# Reading a two-helix minibinder against an HPr family phosphocarrier protein

The target is an HPr family phosphocarrier protein from Blautia, and the sequence used may be one domain of it. HPr proteins relay phosphate during bacterial sugar uptake. The binder is a 65-residue minibinder. Every structure and outcome below was computed, so the binding effects are model predictions, not laboratory findings.

Target sequence: DRATRGIGNPTKFVIEPNIIVYTEKRGEKTMTVRKVQFESMDEVNRFLDVTEHFPFAVDLKRGSRTVNGKSILGVVSIGLGREMDFCAHVPELAPEITSSLGFCMR

Starting design: MSEKEEKVKRLEEEYKEVEEFRKEVSKYFKEEGDKVSEEEKKEMYSMLNSMMSIALRRLEKAKNE

Here is the predicted structure of the unmutated complex.
């Protein structure tokens, strides 16, 4: 029936993208992801001053590593000079937040 | 506990975590230091000093808010 069409595999995915996409469609946007990079500890300091006040969680991700974006150890441990994913746990960032983080956005 | 007191306590814990990290790095350099160039050690100590400075500044700022 309709539930198995589209995946061709006994994995319980339904055929329509709806079931695969049901995970994907039901994975409504709950995070905003932007690229960031820090060139110095001064930029790390500025980043922490901004994220400290966020009422939502922030992660930094690079490869398989995920660290707390509100933690100095977290931010530094992921590495300076490397582009990474800034993952804010909100559907979208307010413009003032994007502006405040402009120095490290890529 | 007030919002200020909670923030100060959190930042005190973060400062302690940075201190512990510094101790771990120092121990590593003492035990395995011949595997690390002097340039790498210098960069790491510079970063550690910056981290300690930042952690302390954030803590002092919160105490004075």
């Amino acid at each position: 029936d309709r539930a198995t069409r589209g995946i061709g595999n006994p994995t319980k995915f339904v055929i329509e993208p709806n079931i695969i996409v049901y995970t994907e469609k039901r994975g409504e946007k709950t995070m905003t992801v932007r690229k960031v990079q820090f060139e110095s500890m001064d930029e790390v300091n500025r980043f922490l001053d901004v994220t400290e006040h966020f009422p939502f969680a922030v992660d930094l991700k690079r490869g398989s590593r995920t660290v707390n974006g509100k933690s100095i150890l977290g931010v530094v441990s992921i590495g300076l000079g490397r582009e990474m994913d800034f993952c804010a746990h909100v559907p979208e960032l307010a413009p003032e937040i994007t502006s405040s983080l402009g120095f490290c956005m890529r | 506990m007030s919002e200020k007191e909670e923030k100060v306590k959190r930042l005190e814990e973060e400062y302690k975590e940075v201190e512990e990290f510094r101790k771990e790095v120092s121990k590593y350099f003492k035990e395995e230091g011949d595997k690390v160039s002097e340039e790498e050690k210098k960069e790491m100590y510079s970063m550690l000093n910056s981290m300690m400075s930042i952690a302390l500044r954030r803590l002092e700022k919160a105490k004075n808010e």

The starting design laid two helices against the target. They met a target helix carrying Met41, Asn45, Leu48, Glu52 and His53, and a neighboring stretch running from Asn68 through the loop residues Lys70 and Ser71 into a helix with Ile72, Leu73 and Val76.

The middle of the interface was largely greasy. Binder Phe21 lay against target Leu73, Met47 against Val76, Met51 against Ile72, Leu73 and Val76, and Ile54 against Met41, Asn45 and Ile72, while Ser50 touched Met41. Polar contacts surrounded this patch. Binder Lys7 and Arg58 formed salt bridges with target Glu52, Arg57 bonded to Asn45 and Asp49, and Glu14 touched Ser71 and Ile72 and hydrogen-bonded to the backbone of Ile72. This was the first working design.

## 1. Ser50Leu and Arg58Leu

This variant made two edits on the binder's second helix, Ser50Leu and Arg58Leu. The pair was predicted to be damaging, so the starting design stayed in place. Leu50 still touched target Met41, as Ser50 had. Arg58 had held a salt bridge with target Glu52, whereas Leu58 only lay against that residue. Binder Arg10 and Lys61 gained polar contacts with Lys70 and Asp49. The lost charge pairing may have mattered, but the edits were not separated.

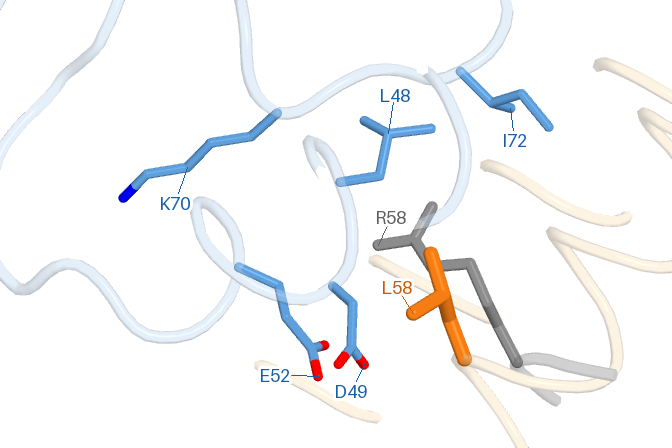
Close-up of Arg58Leu, with the old side chain in gray, the new one in orange, and target residues Leu48, Asp49, Glu52, Lys70 and Ile72 in blue. Dashes in these pictures mark polar contacts in a single prediction; the description keeps to bonds found in a majority of the models.

## 2. Val18Phe

Val18Phe enlarged a side chain on the binder's first helix. It was predicted to be severely damaging, and the working design did not change. Val18 had made only slight contact with target Ile72 and Leu73. With Phe18, the model no longer settled on a dependable placement, so there are no new contacts to interpret. The likeliest reason is size: the aromatic ring may be too bulky for this spot.

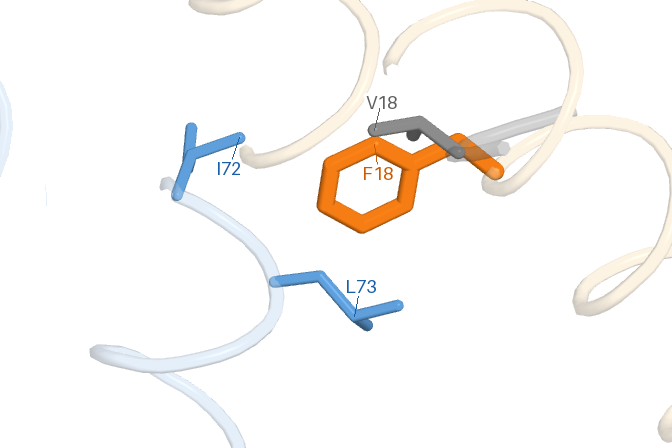
Close-up of Val18Phe, with target residues Ile72 and Leu73.

## 3. Lys7Gln

Lys7Gln replaced a charged side chain with a neutral polar one near the start of the first helix. The edit was predicted to be advantageous, and it was carried forward. Lys7 had formed a salt bridge with target Glu52; Gln7 hydrogen-bonded to the same residue and lay against it. Glutamine may suit the spot because it can still bond to an acid without a charge of its own, though the contacts alone do not show why it should surpass lysine.

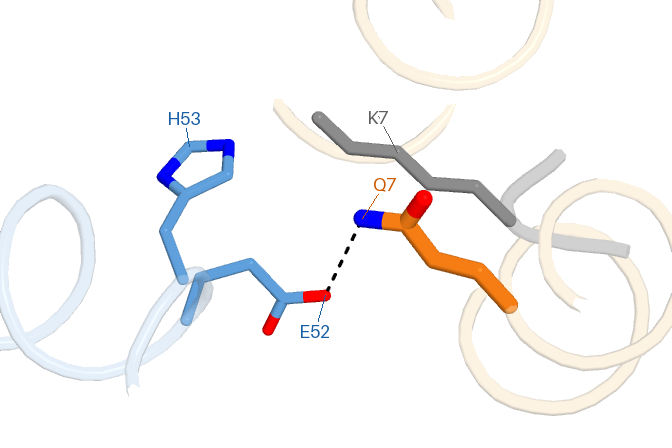
Close-up of Lys7Gln, with target residues Glu52 and His53.

## 4. Arg10Glu and Lys61Leu

Built on the Gln7 design, this variant joined Arg10Glu on the first helix with Lys61Leu on the second. Together they were predicted to be severely damaging, and neither was kept. In the working design Arg10 formed a salt bridge with target Glu52, while Lys61 only grazed Asp49. Neither replacement made a steady contact, and binder Arg58 lost its packing against Leu48. An acid at position 10 probably repels Glu52, but the pair leaves each edit's share open.

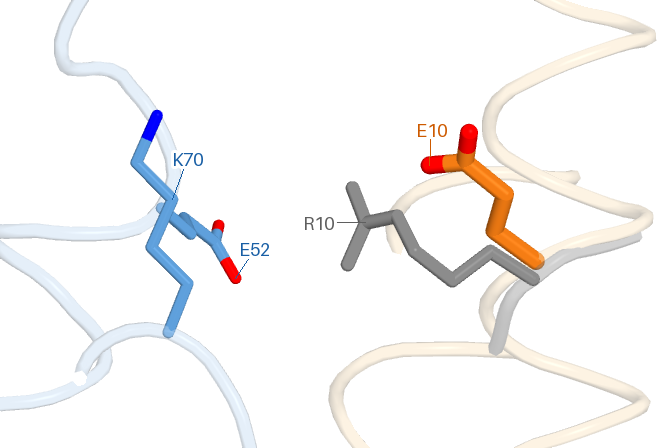
Close-up of Arg10Glu, with target residues Glu52 and Lys70.

## 5. Gln7Asn and Glu17Pro

Gln7Asn and Glu17Pro both fell on the first helix. The combination was predicted to be severely damaging, so the working design remained as it was. Gln7 had bonded to target Glu52, but the shorter Asn7 hardly reached it. Position 17 made only slight contact with Leu73 before and after. Binder Arg10 also lost its salt bridge with Glu52, and Val18 its packing on Leu73. Proline commonly disrupts helices, which may have contributed, but the two effects cannot be separated.

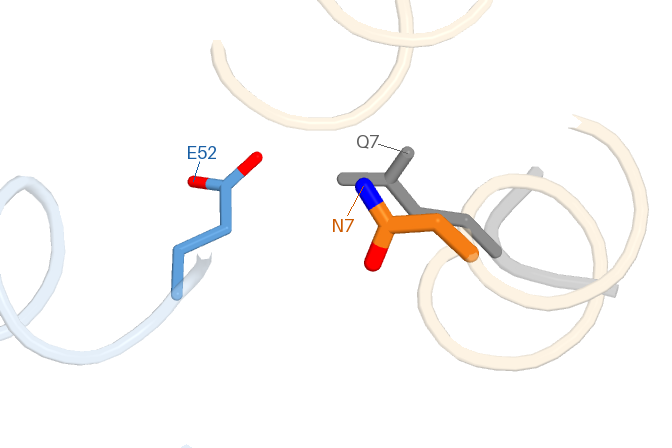
Close-up of Gln7Asn, with target residue Glu52.

## 6. Glu14Lys and Arg58Leu

Here Glu14Lys on the first helix was paired with Arg58Leu on the second. The result was predicted to be severely damaging, and both edits were dropped. Glu14 had bonded to target Ser71 and to the backbone of Ile72. Arg58 had paired with Glu52, packed against Leu48 and bonded to the backbone of Lys70. The variant gave no reliable placement from which to read new contacts. Both edits removed a charge that was in use, which may explain the loss without saying which counted more.

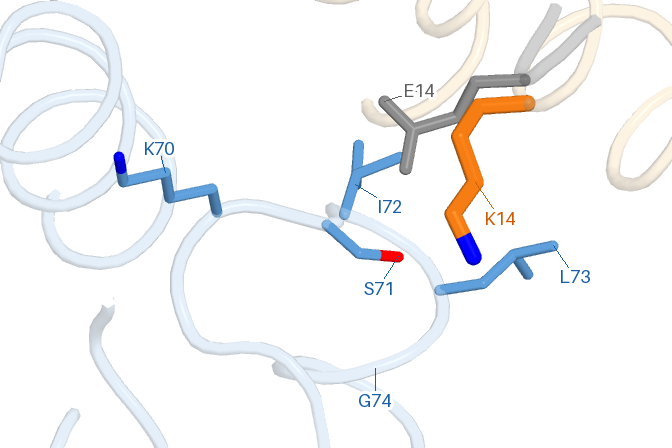
Close-up of Glu14Lys, laid onto the earlier design's pose, with target residues Lys70, Ser71, Ile72, Leu73 and Gly74.

## 7. Gln7Asp

Gln7Asp put an acid at position 7 of the first helix. It was predicted to be damaging, and Gln7 was retained. The hydrogen bond and packing with target Glu52 disappeared, and Asp7 found no steady partner. Elsewhere, binder Val18 moved its packing from Leu73 to Ile72, Glu14 lost packing on Ser71, and Arg58 lost packing on Leu48. Repulsion between two acids is the probable cause.

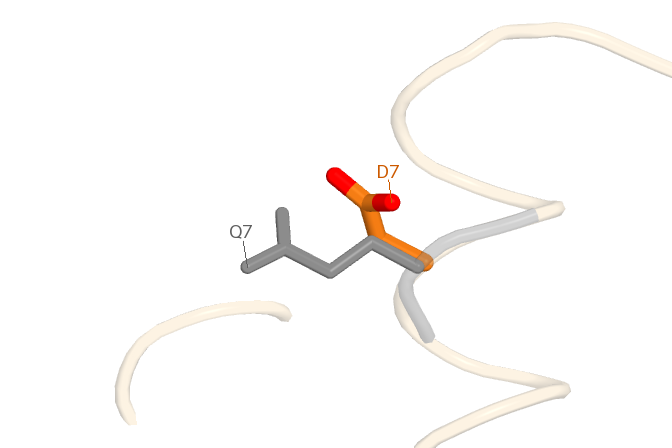
Close-up of Gln7Asp, with the old binder laid onto the new pose and no target residue close enough to be drawn.

## 8. Arg10Gln and Ile54Val

This variant combined Arg10Gln on the first helix with Ile54Val on the second. It was predicted to be severely damaging, leaving the working design untouched. Arg10 had formed a salt bridge with target Glu52, and Ile54 had packed against Met41, Asn45 and Ile72. No trustworthy placement emerged for the variant. Loss of charge at one site and of bulk at the other are both possible reasons, and the contacts cannot decide between them.

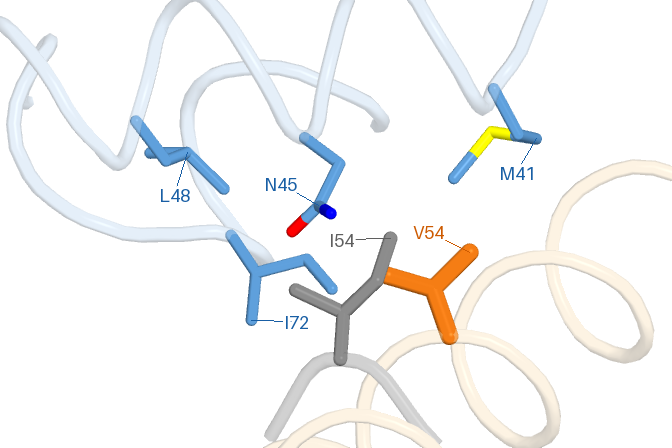
Close-up of Ile54Val, with target residues Met41, Asn45, Leu48 and Ile72.

## 9. Glu14Lys and Glu17Asp

Two acidic positions on the first helix changed together, through Glu14Lys and Glu17Asp. The pair was predicted to be severely damaging and was not adopted. Glu14 had bonded to target Ser71 and the backbone of Ile72, while Glu17 had only brushed Leu73. The modelled placement was again unreliable. Reversing the charge at position 14 looks the more disruptive change, given how much more contact that residue made, but this variant does not prove it.

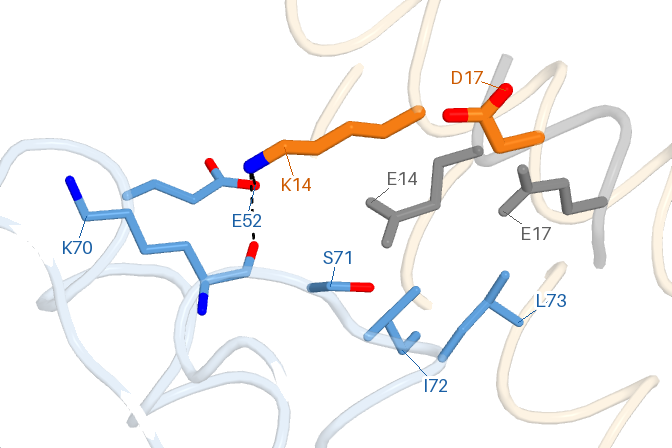
Close-up of Glu14Lys and Glu17Asp, with target residues Glu52, Lys70, Ser71, Ile72 and Leu73.

## 10. Leu11Phe and Ile54Thr

Leu11Phe on the first helix accompanied Ile54Thr on the second. The pair was predicted to be tolerated, with essentially no change, and was not carried forward. Residue 11 made slight contact with target Glu52 either way. Thr54 kept the packing on Ile72, gave up Met41 and hydrogen-bonded to Asn45. Binder Ser50 and Arg58 gained hydrogen bonds, while Gln7 and Arg10 lost their bonds to Glu52. The new polar contacts may have offset the losses.

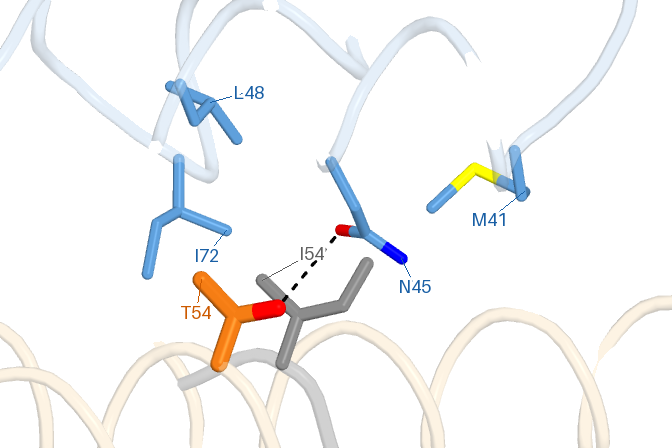
Close-up of Ile54Thr, with target residues Met41, Asn45, Leu48 and Ile72.

## 11. Glu14Lys

This variant tested Glu14Lys by itself. It was predicted to be severely damaging, and Glu14 stayed. The glutamate's bonds to target Ser71 and the backbone of Ile72 had no readable replacement, because the model lost confidence in the placement. A positive charge probably cannot stand in for the acid here. This single edit was enough for a large loss, which makes it a plausible main cause in the two earlier pairs that contained it.

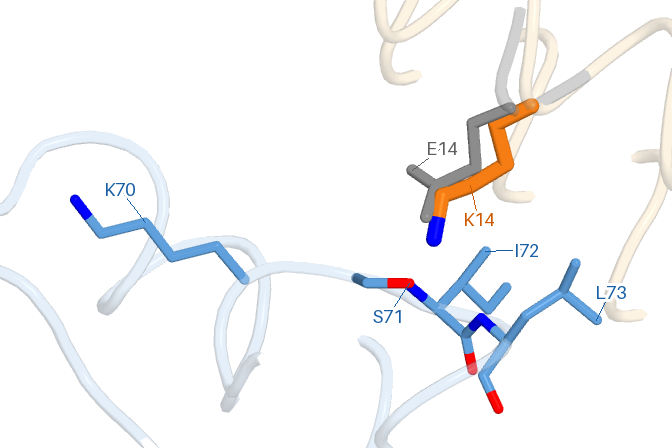
Close-up of Glu14Lys, laid onto the earlier design's pose, with target residues Lys70, Ser71, Ile72 and Leu73.

## 12. Arg58Trp

Arg58Trp exchanged a long, charged side chain on the second helix for a large aromatic one. It was predicted to be severely damaging, and the working design held. Arg58 had joined several parts of the target, pairing with Glu52, packing on Leu48 and bonding to the backbone of Lys70. No dependable arrangement was found with Trp58. Tryptophan carries no charge to pair with Glu52, which probably accounts for part of the loss.

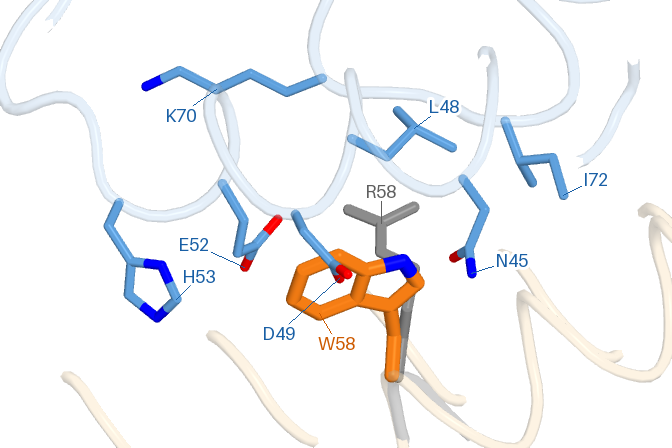
Close-up of Arg58Trp, laid onto the earlier design's pose, with target residues Asn45, Leu48, Asp49, Glu52, His53, Lys70 and Ile72.

## 13. Glu14Met

Glu14Met placed a greasy side chain at position 14 of the first helix. The edit was predicted to be severely damaging and was set aside. Met14 kept the packing on target Ile72 but lost the hydrogen bonds to Ser71 and the Ile72 backbone. The binder also shifted: Val18 left Leu73, and Arg58 exchanged its bond to the Lys70 backbone for a salt bridge with Asp49. Packing alone apparently could not replace the acid's hydrogen bonds.

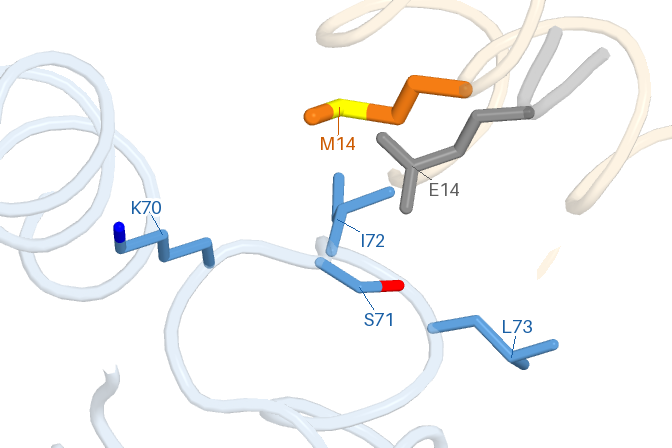
Close-up of Glu14Met, with target residues Lys70, Ser71, Ile72 and Leu73.

## 14. Arg10Glu

Arg10Glu was now tried alone on the first helix. It was predicted to be damaging, though less so than when combined with Lys61Leu, and Arg10 was kept. The salt bridge with target Glu52 was lost, and Glu10 made no steady contact. Binder Lys61 formed its own salt bridge with Glu52, while Gln7 lost its hydrogen bond there. Repulsion between the acids is the likely problem, with Lys61 perhaps softening it.

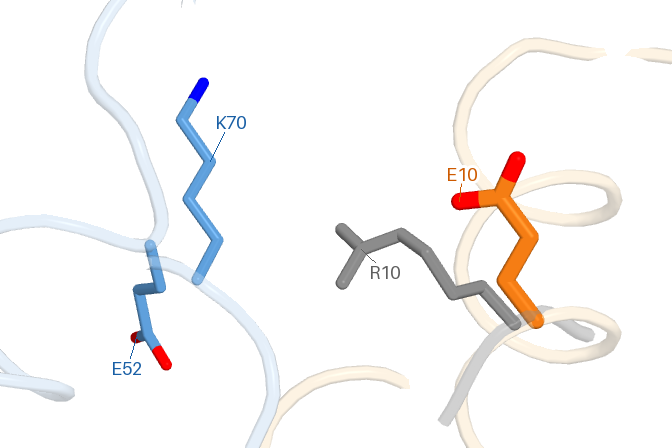
Close-up of Arg10Glu, with target residues Glu52 and Lys70.

## 15. Glu14Leu

Glu14Leu swapped the acid on the first helix for a purely greasy side chain. The change was predicted to be severely damaging, so Glu14 remained. Its hydrogen bonds to target Ser71 and the Ile72 backbone could not be made by leucine, and the model offered no reliable new placement. Loss of that polar bonding is the simplest explanation.

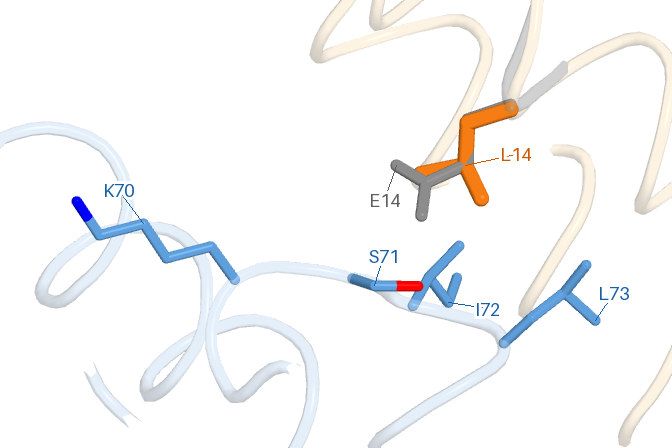
Close-up of Glu14Leu, laid onto the earlier design's pose, with target residues Lys70, Ser71, Ile72 and Leu73.

## 16. Arg57Tyr

Arg57Tyr put an aromatic residue with a polar hydroxyl on the second helix. It was predicted to be tolerated, with little or no net effect, and the working design kept Arg57. The arginine had hydrogen-bonded to target Asn45 and paired with Asp49. Tyr57 packed against both and hydrogen-bonded to Asp49, while binder Lys61 formed a salt bridge with Asp49. Tyrosine's mix of ring and hydroxyl may have compensated for the missing charge.

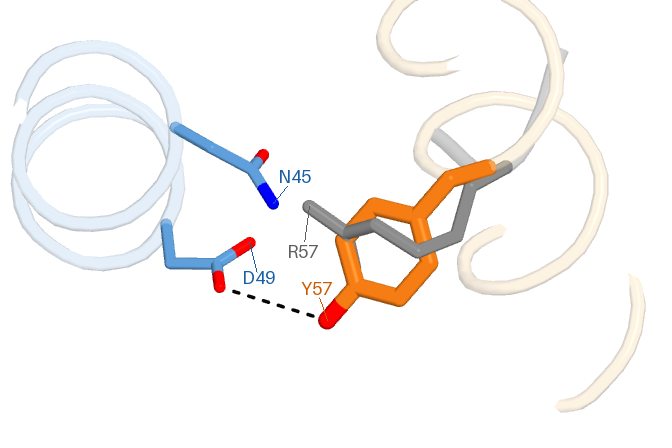
Close-up of Arg57Tyr, with target residues Asn45 and Asp49.

## 17. Glu17Ile and Glu65Lys

Glu17Ile on the first helix came with Glu65Lys at the binder's end. The pair was predicted to be severely damaging, and neither edit was retained. Ile17 packed on target Leu73, where Glu17 had made only light contact; residue 65 lost a faint touch on His53. The binder shifted, however, costing Glu14 its contacts with Ile72 and Met51 its packing on Leu73. The greasy gain may have come at the expense of better-placed neighbors, though the edits were not isolated.

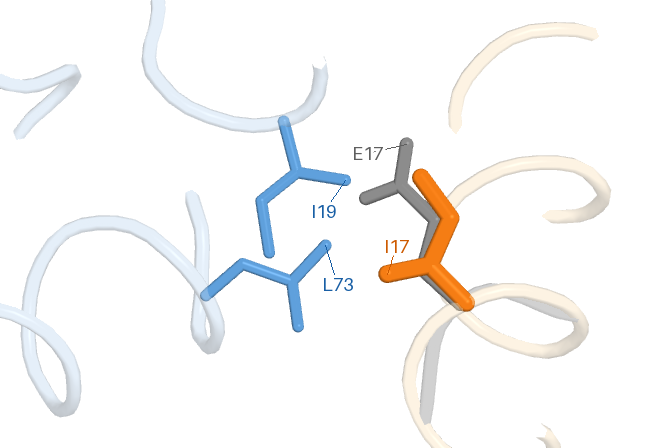
Close-up of Glu17Ile, with the old binder laid onto the new pose and target residues Ile19 and Leu73.

## 18. Gln7Val and Arg57Leu

Gln7Val on the first helix and Arg57Leu on the second each replaced a polar side chain with a greasy one. Together they were predicted to be severely damaging, and the working design stood. Val7 only skimmed target Glu52, to which Gln7 had bonded. Leu57 made no steady contact, losing the bonds to Asn45 and Asp49, and binder Arg58 lost its bond to the Lys70 backbone. Neither new side chain can hydrogen-bond, a probable shared weakness that leaves the blame undivided.

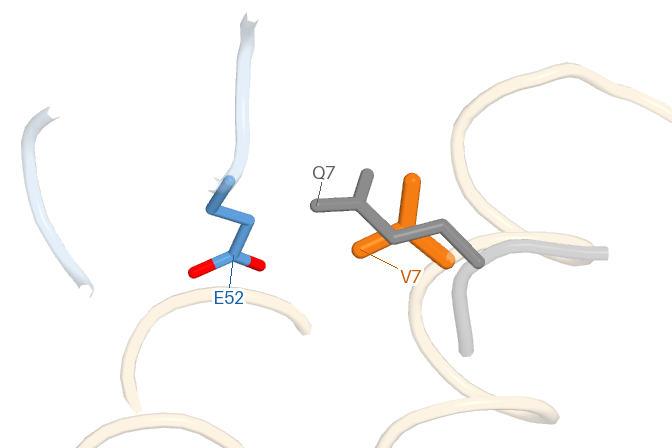
Close-up of Gln7Val, with target residue Glu52.

## 19. Arg10Phe and Ala62Lys

Arg10Phe on the first helix was joined by Ala62Lys on the second. The pair was predicted to be advantageous, and both edits entered the working design. Arg10 had paired with target Glu52; Phe10 instead packed on Lys70 and Ser71. Lys62 formed a salt bridge with Glu52, where Ala62 had made no steady contact. Gln7 lost its hydrogen bond to Glu52, and Glu14 its packing on Ile72. Lys62 may have replaced the lost charge while Phe10 added contact, but the credit belongs to the pair.

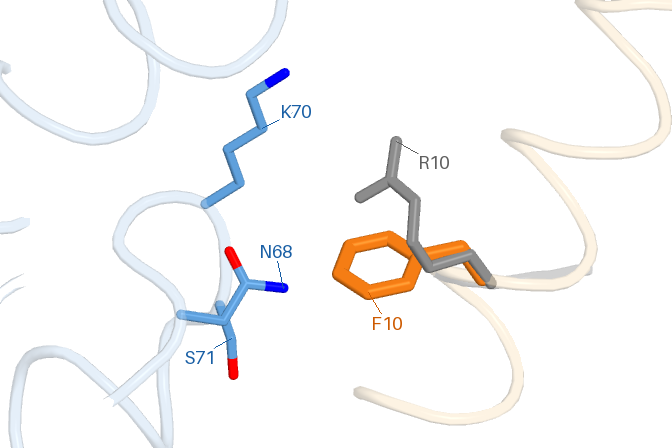
Close-up of Arg10Phe, with the old binder laid onto the new pose and target residues Asn68, Lys70 and Ser71.

## The best design and what this target wants

The best design overall carried Lys7Gln, Arg10Phe and Ala62Lys, and was predicted to be a large improvement over the start.

Final design: MSEKEEQVKFLEEEYKEVEEFRKEVSKYFKEEGDKVSEEEKKEMYSMLNSMMSIALRRLEKKKNE

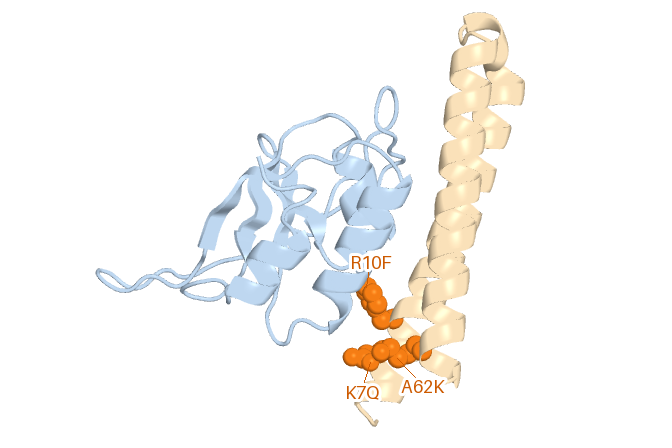
The whole final complex, with the target in pale blue, the binder in pale orange and the side chains that differ from the start as orange spheres.

The predictions favor a greasy center framed by well-matched polar contacts. Binder Phe21, Met47, Met51 and Ile54 cover target Met41, Ile72, Leu73 and Val76. The first three were never edited, so their importance is inferred from contacts alone. Position 54 accepted threonine alongside Leu11Phe; the loss with valine came in a pair and remains unexplained. Val18 should stay small, since phenylalanine was strongly disfavored.

The clearest requirement is glutamate at position 14, facing Ser71 and the Ile72 backbone. Lysine, methionine and leucine each brought a large predicted loss on their own. Arginine at position 58 also looks important: tryptophan alone was severely damaging, and leucine appeared only in unfavorable pairs.

Around target Glu52, the predictions favor basic or neutral polar side chains and disfavor added acids. Glutamine was the best residue tried at position 7, and aspartate there was damaging by itself. Glutamate at position 10 was also damaging, while phenylalanine worked together with Lys62. Near Asn45 and Asp49, position 57 tolerated tyrosine; leucine was tested only in a damaging pair. The separate effects of edits at positions 17 and 50 remain unknown.